# Antibody mutations at a site on HigA

This site on the killer suppression protein HigA, from Mycobacteriaceae, mixes nonpolar helix and loop residues with charged side chains. An antibody Fv has to cover the nonpolar surface without leaving buried polar groups unpaired. Binding has not been measured, and every structure and outcome here comes from computational prediction.

Target sequence: MARLTASARVMQRDLGALRARKLAVRLAALRAVDFAVDLLPLPGRWHVLAGNWKGHMSADLDHPYRLLVRPREPAPLTGDGGIDWTATTAMTVVGIVDTH

Starting Fv: VH: QVQLQQSDAELVKPGASVKISCKASGYTFALYLMHWAKQKPEQGLEWIGYIFPLIDFIKYNEKFKGKATLTADKSSSTAYMQLNSLTSEDSAVYFCKRSSLPHWGQGTTLTVSS VL: DIQMTQSPASLSVSVGETVTITCRASENIGRYLAWYQQKQGKSPQLLVYAVSRLADGVPSRFSGSGSGTQYSLKINSLQSEDFGSYYCQHNLGFPPTFGGGTRLEIK

The predicted pose of the binder on its target:
Amino acid sequence: MARLTASARVMQRDLGALRARKLAVRLAALRAVDFAVDLLPLPGRWHVLAGNWKGHMSADLDHPYRLLVRPREPAPLTGDGGIDWTATTAMTVVGIVDTH
Amino acid sequence: QVQLQQSDAELVKPGASVKISCKASGYTFALYLMHWAKQKPEQGLEWIGYIFPLIDFIKYNEKFKGKATLTADKSSSTAYMQLNSLTSEDSAVYFCKRSSLPHWGQGTTLTVSS
Amino acid sequence: DIQMTQSPASLSVSVGETVTITCRASENIGRYLAWYQQKQGKSPQLLVYAVSRLADGVPSRFSGSGSGTQYSLKINSLQSEDFGSYYCQHNLGFPPTFGGGTRLEIK
Repeated sequence: MARLTASARVMQRDLGALRARKLAVRLAALRAVDFAVDLLPLPGRWHVLAGNWKGHMSADLDHPYRLLVRPREPAPLTGDGGIDWTATTAMTVVGIVDTH
Repeated sequence: QVQLQQSDAELVKPGASVKISCKASGYTFALYLMHWAKQKPEQGLEWIGYIFPLIDFIKYNEKFKGKATLTADKSSSTAYMQLNSLTSEDSAVYFCKRSSLPHWGQGTTLTVSS
Repeated sequence: DIQMTQSPASLSVSVGETVTITCRASENIGRYLAWYQQKQGKSPQLLVYAVSRLADGVPSRFSGSGSGTQYSLKINSLQSEDFGSYYCQHNLGFPPTFGGGTRLEIK
């Protein structure tokens, strides 16, 4: 039975009430879906990142902050070596990032 | 153990409305998506939409907007689907399904007969 | 919506034979492809996800393959408990859509 499992590692020193509420909703979404790909249509503009953040997903918190996640190791891979988000059943929370 | 108990089969006339229930037990209802699907004999399955009760987020298949209305009552751990303006094309078995497989309801048969 | 075309619609086979069911998507769905099994009178059960990965508890005689728009489910050495209906499904975006199904019957 496949389930998303999040291992929270939050690099935060002070969360405002709005950020904390949005974070709680994003963490709930990680528990609610079967596969990482199923996060994409949920609230928070979940999307796969490119470039320096290749291999990660993010979701919005309070602007400009985003929640950053990646597959728990070992990551399921496609034949080309990229992340297989359709087979990813467990996620690690990397932290909260400011994207400027 | 997770259990999804759906309401009994319905026989209704064209033009009526029906509300199918899906009562959940064995888990925290609000924390999971509740999906709804339609299965017609010989035509297979269609997703209708889902509700995330924790945040009252609903996503519909565009084909079913206006036909189906999804709601959830967290206090009774029950999801509902209302189908409006029924026609014979709505005759089908309807399933609720929780995310985090394999938890399906037993199905509710709807027969729309003139 | 992405349409899924499944064949054959029905198949009569004997225990021990190898069965292949095919599914074609109306556009490239990559790895966003699953297979479901449904026994008569029961709800559907996930069999294969991400094209080729078996759901928990699914015997190794089942295998999925394919890419792009063309996919297959293969059952080696068919067992009596394998009879029922099989559906392919994409989950590239919403809504997911299903093939028309393949009814697998004992010969």

H: and L: mark the antibody's heavy and light chains, and unprefixed residues belong to HigA. Numbering is sequential along each chain.

Mutant 1. H:S99→G removes a CDR-H3 side chain that hydrogen-bonds to the backbone of A32. Computed binding goes down. No reliable pose emerges, perhaps because glycine lacks the hydroxyl and loosens the loop.

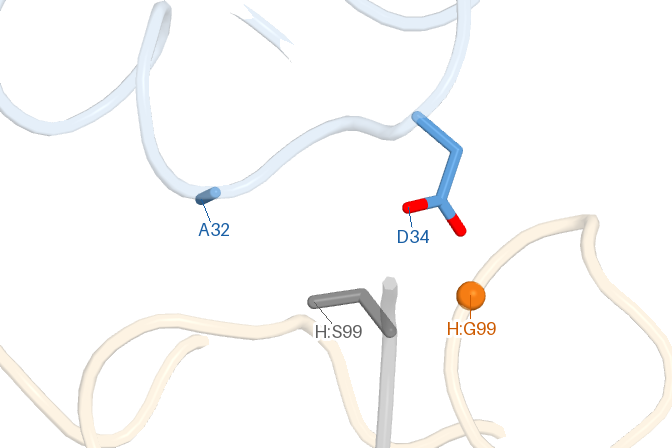
H:S99→G near A32 and D34, with the old side chain in gray, the new residue in orange and the target in blue. In every panel, a dashed line is a polar contact in that particular model; the discussion ignores those that don't recur across predictions.

Mutant 2. L:R31→Y replaces a CDR-L1 arginine that lies against T78 and forms a salt bridge with D84. The mutant is predicted to bind worse. Its placement is uncertain, but losing the charge opposite D84 is a likely cause.

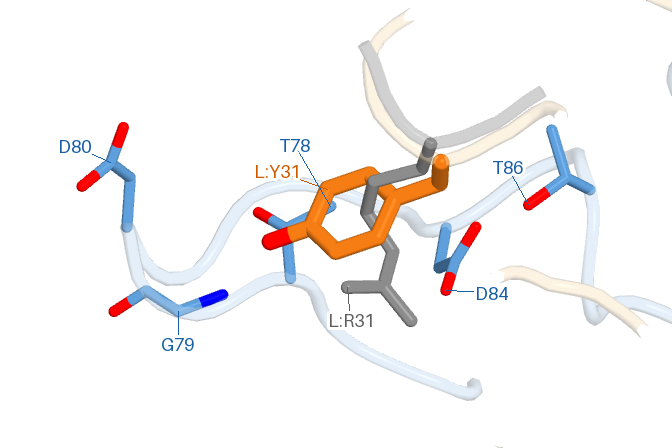
L:R31→Y overlaid on the earlier pose, near T78, D84 and T86.

Mutant 3. L:Y49→R changes a framework tyrosine that rests against F35 and A87. The result is a predicted loss, with no dependable pose. A flexible, charged side chain probably covers this nonpolar patch less well than a ring.

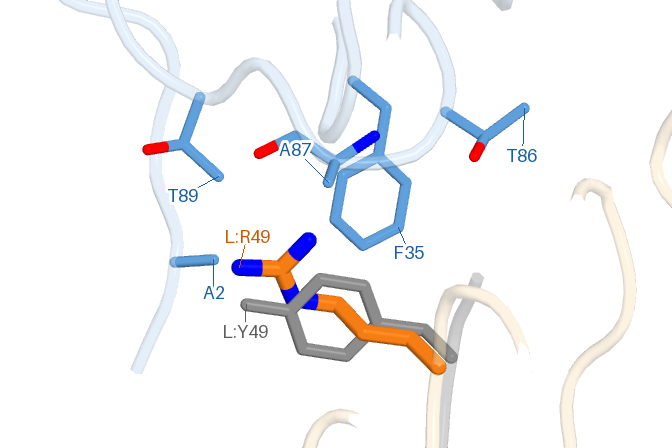
L:Y49→R overlaid on the earlier pose, beside F35 and A87.

Mutant 4. L:Y32→N shortens a CDR-L1 residue that contacts V37 and T86. The mutation is predicted to be beneficial and is carried forward. Asparagine keeps only the T86 contact, and H:L33 loses contact with L42. These changes do not explain the gain.

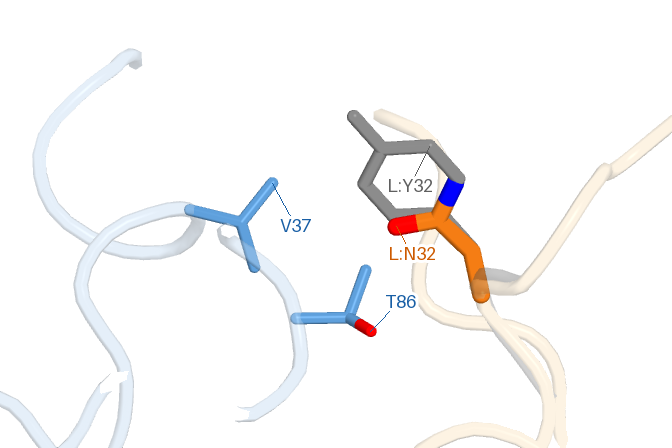
L:Y32→N with V37 and T86.

Mutant 5. H:L33→F enlarges a CDR-H1 leucine that now sits against A32. The modelled interaction gets much weaker. No pose is well defined, and the ring may be hard to accommodate among the present neighbouring side chains.

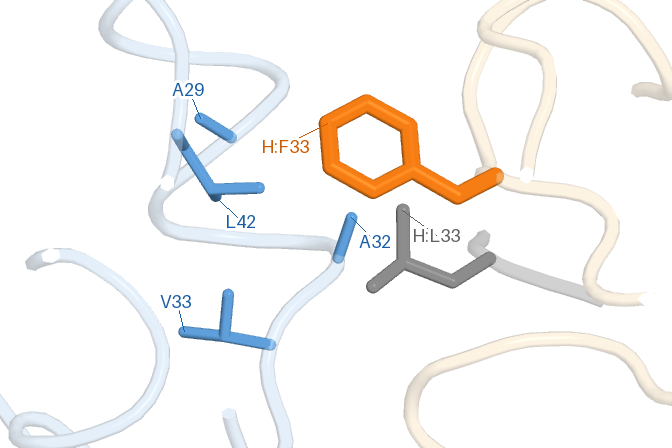
H:L33→F with A29, A32, V33 and L42.

Mutant 6. H:Y50→H, H:F52→L and H:I55→R alter CDR-H2, where the tyrosine touches L42, the phenylalanine covers A28, A29 and A32, and the isoleucine meets V25. The predicted loss is large, and the Fv cannot be placed reliably. Added polarity against a nonpolar surface may be responsible, although no mutation is tested separately.

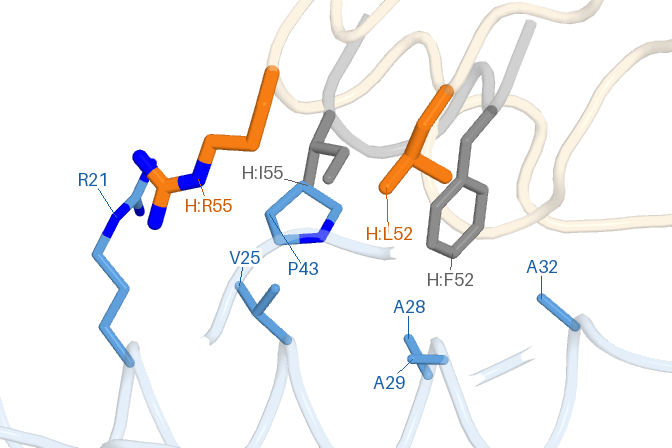
H:F52→L and H:I55→R with V25, A28, A29 and A32.

Mutant 7. L:R31→I replaces the arginine that contacts T78 and pairs with D84. Computed binding falls sharply, leaving no trustworthy pose. Like tyrosine, isoleucine cannot form the salt bridge, which again suggests that charge matters here.

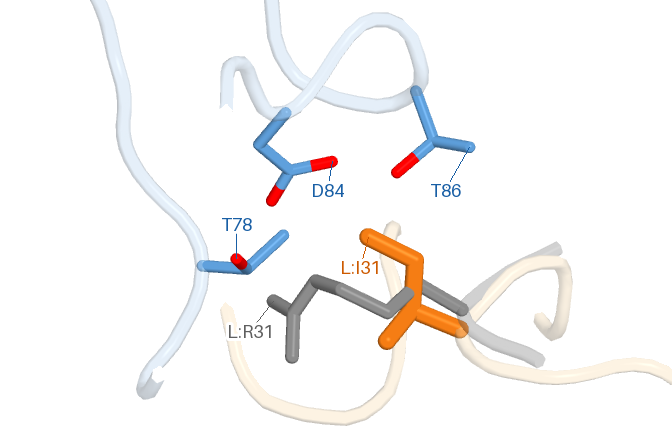
L:R31→I overlaid on the earlier pose, near T78, D84 and T86.

Mutant 8. L:N32→L exchanges the asparagine beside T86 for a nonpolar residue of similar size. This is predicted to be deleterious. Leucine contacts F35 and T86, but L:R31 loses its packing against T78 and D84, and H:S100 loses its hydrogen bond to the V33 backbone. The local nonpolar contact seems to come at the expense of the fit elsewhere.

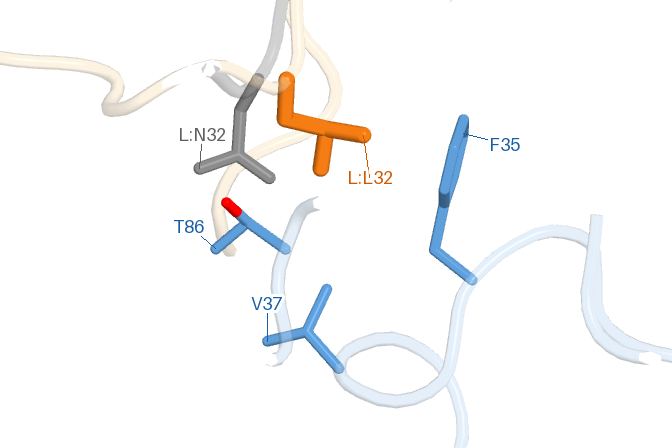
L:N32→L near F35, V37 and T86, with the old binder overlaid on the new pose.

Mutant 9. L:A50→P changes a CDR-L2 alanine that lies against T86 and A87. The modelled interaction gets weaker. Proline makes no consistent target contact and the pose shifts, separating L:R31 from T78 and breaking the hydrogen bonds of H:S100 to V33 and D34. Its rigid ring may prevent the close approach that alanine allows.

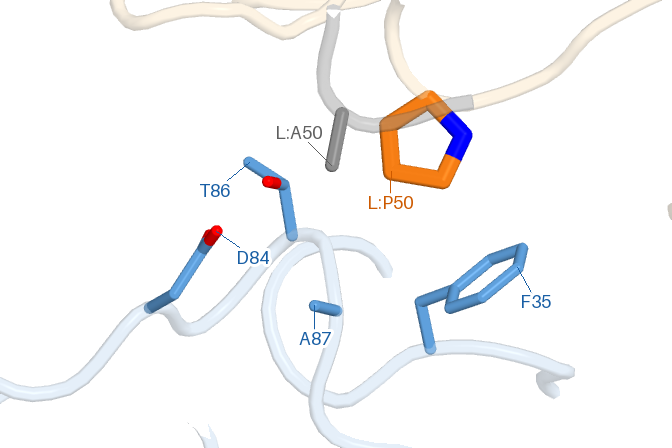
L:A50→P with F35, D84, T86 and A87.

Mutant 10. L:Y49→R again removes the ring from F35 and A87, this time with L:N32 present. The mutant is predicted to bind far worse than the best design so far. The pose is again unresolved, consistent with a patch that suits arginine poorly.

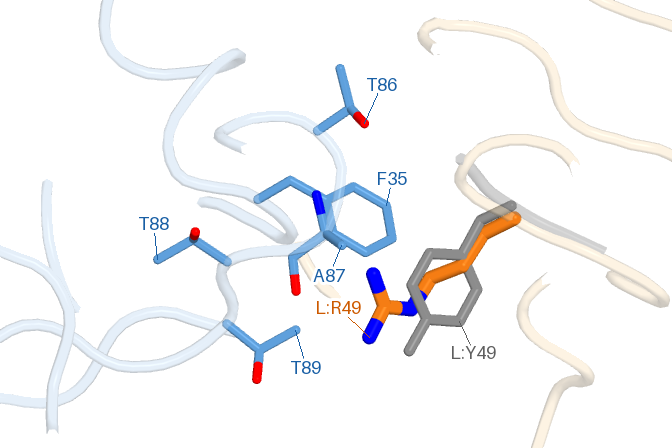
L:Y49→R overlaid on the earlier pose, near F35, A87 and T89.

Mutant 11. H:L33→E, H:S100→N and L:Y49→W are combined. The leucine touches A32, the serine hydrogen-bonds to D34 and the V33 backbone, and the tyrosine covers F35 and A87. A large predicted loss follows, without a reliable pose. A carboxylate beside A32 could be costly, but the three effects cannot be separated.

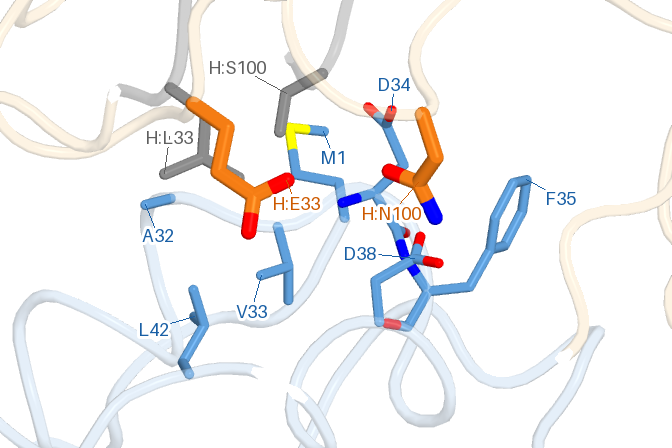
H:S100→N and H:L33→E overlaid on the earlier pose, near A32, V33, D34 and L42.

Mutant 12. H:S100→K lengthens the CDR-H3 serine, which hydrogen-bonds to the V33 backbone and, through its own backbone, to D34. Computed binding goes up, and the mutation is kept. Lysine preserves the D34 bond, lies along V33 and hydrogen-bonds to the backbone of T89. Its methylene chain probably supplies nonpolar contact while carrying the amine to a more distant partner.

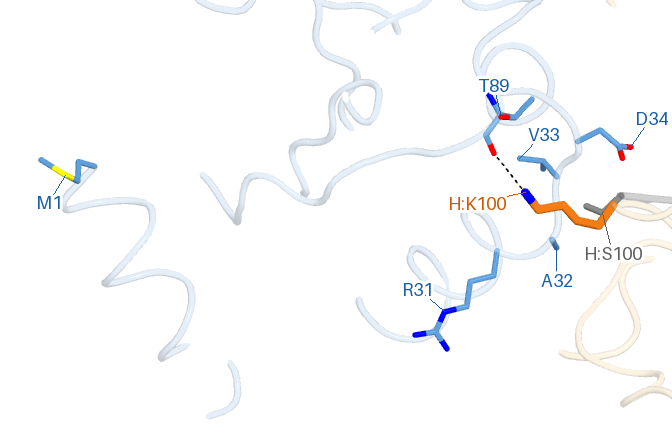
H:S100→K with V33, D34 and T89.

Mutant 13. L:R31→K substitutes another cation for the arginine that meets T78 and pairs with D84. The outcome is a predicted loss. Lysine only grazes L77, D84 and T86, and L:R53 loses contact with A87. Charge alone appears insufficient, so arginine's reach and broad guanidinium group probably matter too.

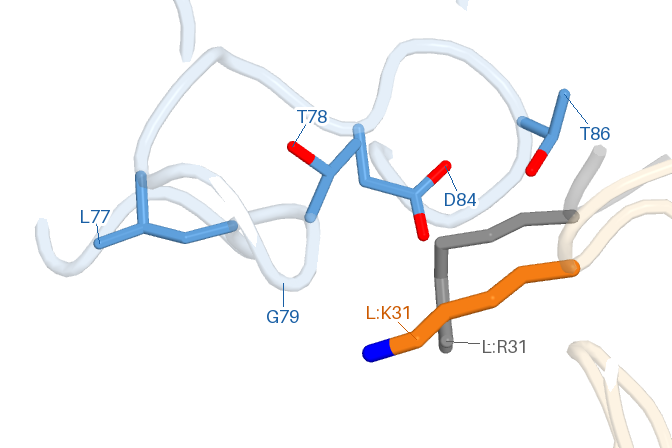
L:R31→K with L77, T78, D84 and T86.

Mutant 14. H:S99→I puts a branched, nonpolar residue in place of the serine bonded to the A32 backbone. It is predicted to be strongly deleterious, and no clear pose is found. Together with the glycine result, this suggests a need for a small hydrogen-bond donor.

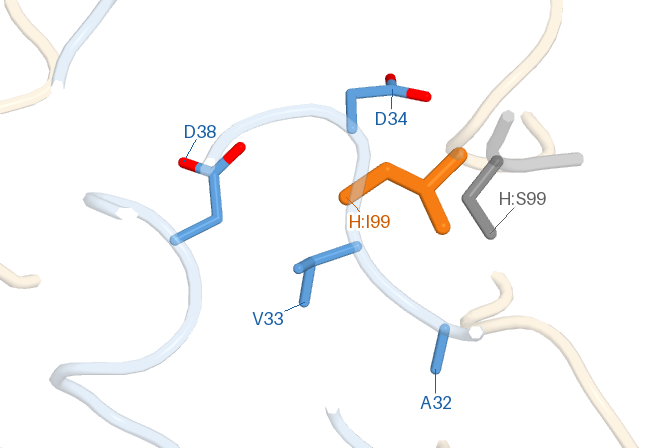
H:S99→I with A32, V33, D34 and D38.

Mutant 15. H:F57→M, H:S99→G and H:K100→S come together. The phenylalanine covers L42 and P43, the serine bonds to A32, and the lysine engages V33, D34 and T89. Computed binding drops steeply, and the placement is uncertain. Both CDR-H3 substitutions are disfavored in earlier single comparisons and probably contribute, while the effect of methionine is unknown.

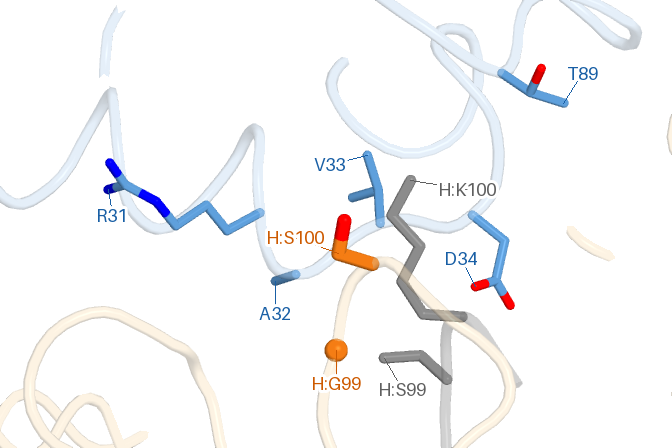
H:K100→S and H:S99→G with A32, V33, D34 and T89.

Mutant 16. H:L31→D, H:L33→F and H:F52→L change residues around A32. H:L31 only brushes it, H:L33 rests against it, and H:F52 covers it along with A28 and A29. The predicted gain is large, and all three mutations are carried forward. H:D31 forms a salt bridge with the target's R31, H:F33 spans A32, V33 and L42, and H:L52 retains A28 and A32. Packing is lost between H:I55 and P43 and between L:N32 and T86. Since H:L33→F alone gives a large predicted loss in mutant 5, its effect may depend on context. The smaller H:L52 could make room for the ring, and the salt bridge could add attraction, but neither effect is isolated.

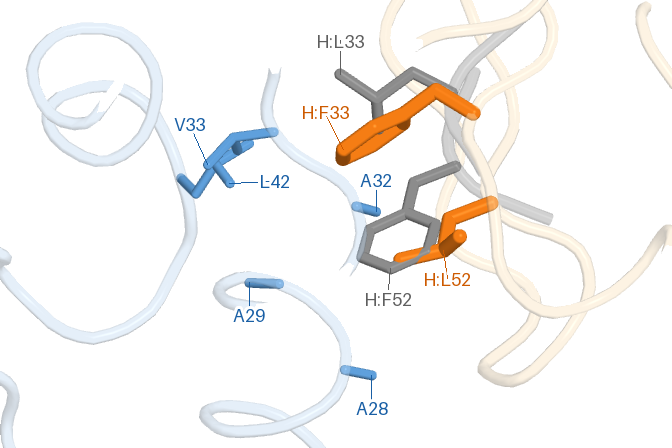
H:F52→L and H:L33→F with A28, A32, V33 and L42.

Mutant 17. H:I55→V accompanies the reversions H:K100→S and L:N32→Y. The isoleucine touches V25, the lysine engages A32, V33, D34 and T89, and the asparagine skims V37 and T86. The modelled interaction becomes far weaker, with no settled pose. Undoing two earlier predicted gains is a plausible cause, and the role of valine remains open.

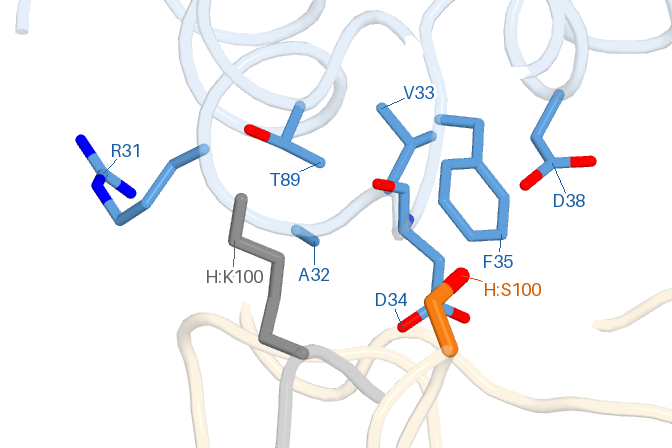
H:K100→S overlaid on the earlier pose, near A32, V33, D34 and T89.

Mutant 18. L:N91→K changes a CDR-L3 asparagine in marginal contact with F35, V37 and D38. The mutation is predicted to be about neutral and is not kept. Lysine forms a salt bridge with D38, whose benefit may be offset by the cost of removing water from both charges.

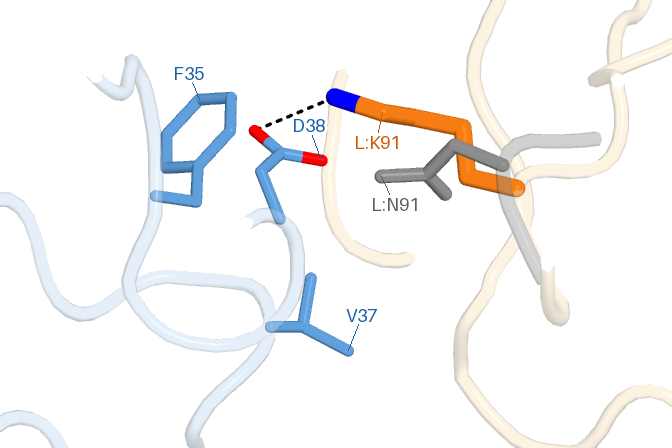
L:N91→K with F35, V37 and D38.

The best design overall is mutant 16, which carries H:L31→D, H:L33→F, H:F52→L, H:S100→K and L:Y32→N. It is predicted to bind far better than the starting Fv, and its interface is modelled with confidence.

Final Fv: VH: QVQLQQSDAELVKPGASVKISCKASGYTFADYFMHWAKQKPEQGLEWIGYILPLIDFIKYNEKFKGKATLTADKSSSTAYMQLNSLTSEDSAVYFCKRSKLPHWGQGTTLTVSS VL: DIQMTQSPASLSVSVGETVTITCRASENIGRNLAWYQQKQGKSPQLLVYAVSRLADGVPSRFSGSGSGTQYSLKINSLQSEDFGSYYCQHNLGFPPTFGGGTRLEIK

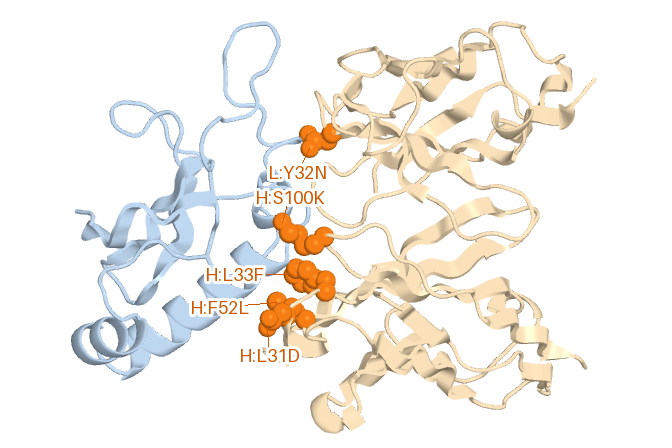
The final complex, with HigA in pale blue, the Fv in pale orange and side chains that differ from the start as orange spheres.

The predictions favor nonpolar heavy-chain coverage of V25, A28, A32, V33, L42 and P43, provided here by H:F33, H:Y50, H:L52, H:I55 and H:F57. The aromatic H:F33, the smaller H:L52 and the acidic H:D31 opposite the target's R31 are supported as a set. In CDR-H3, the preferred residues bond to the target backbone: a small serine at H:99 for A32 and a long lysine at H:100 for T89.

On the light chain, the predictions favor arginine at L:31 opposite D84, which also pairs with L:R53. They also favor tyrosine at L:49 over F35 and A87, a compact alanine at L:50, and a polar asparagine over tyrosine or leucine at L:32. They argue against replacing L:R31, even with lysine, removing the hydroxyl at H:99, or placing arginine at L:49 or proline at L:50. An extra salt bridge to D38 brings no clear predicted benefit.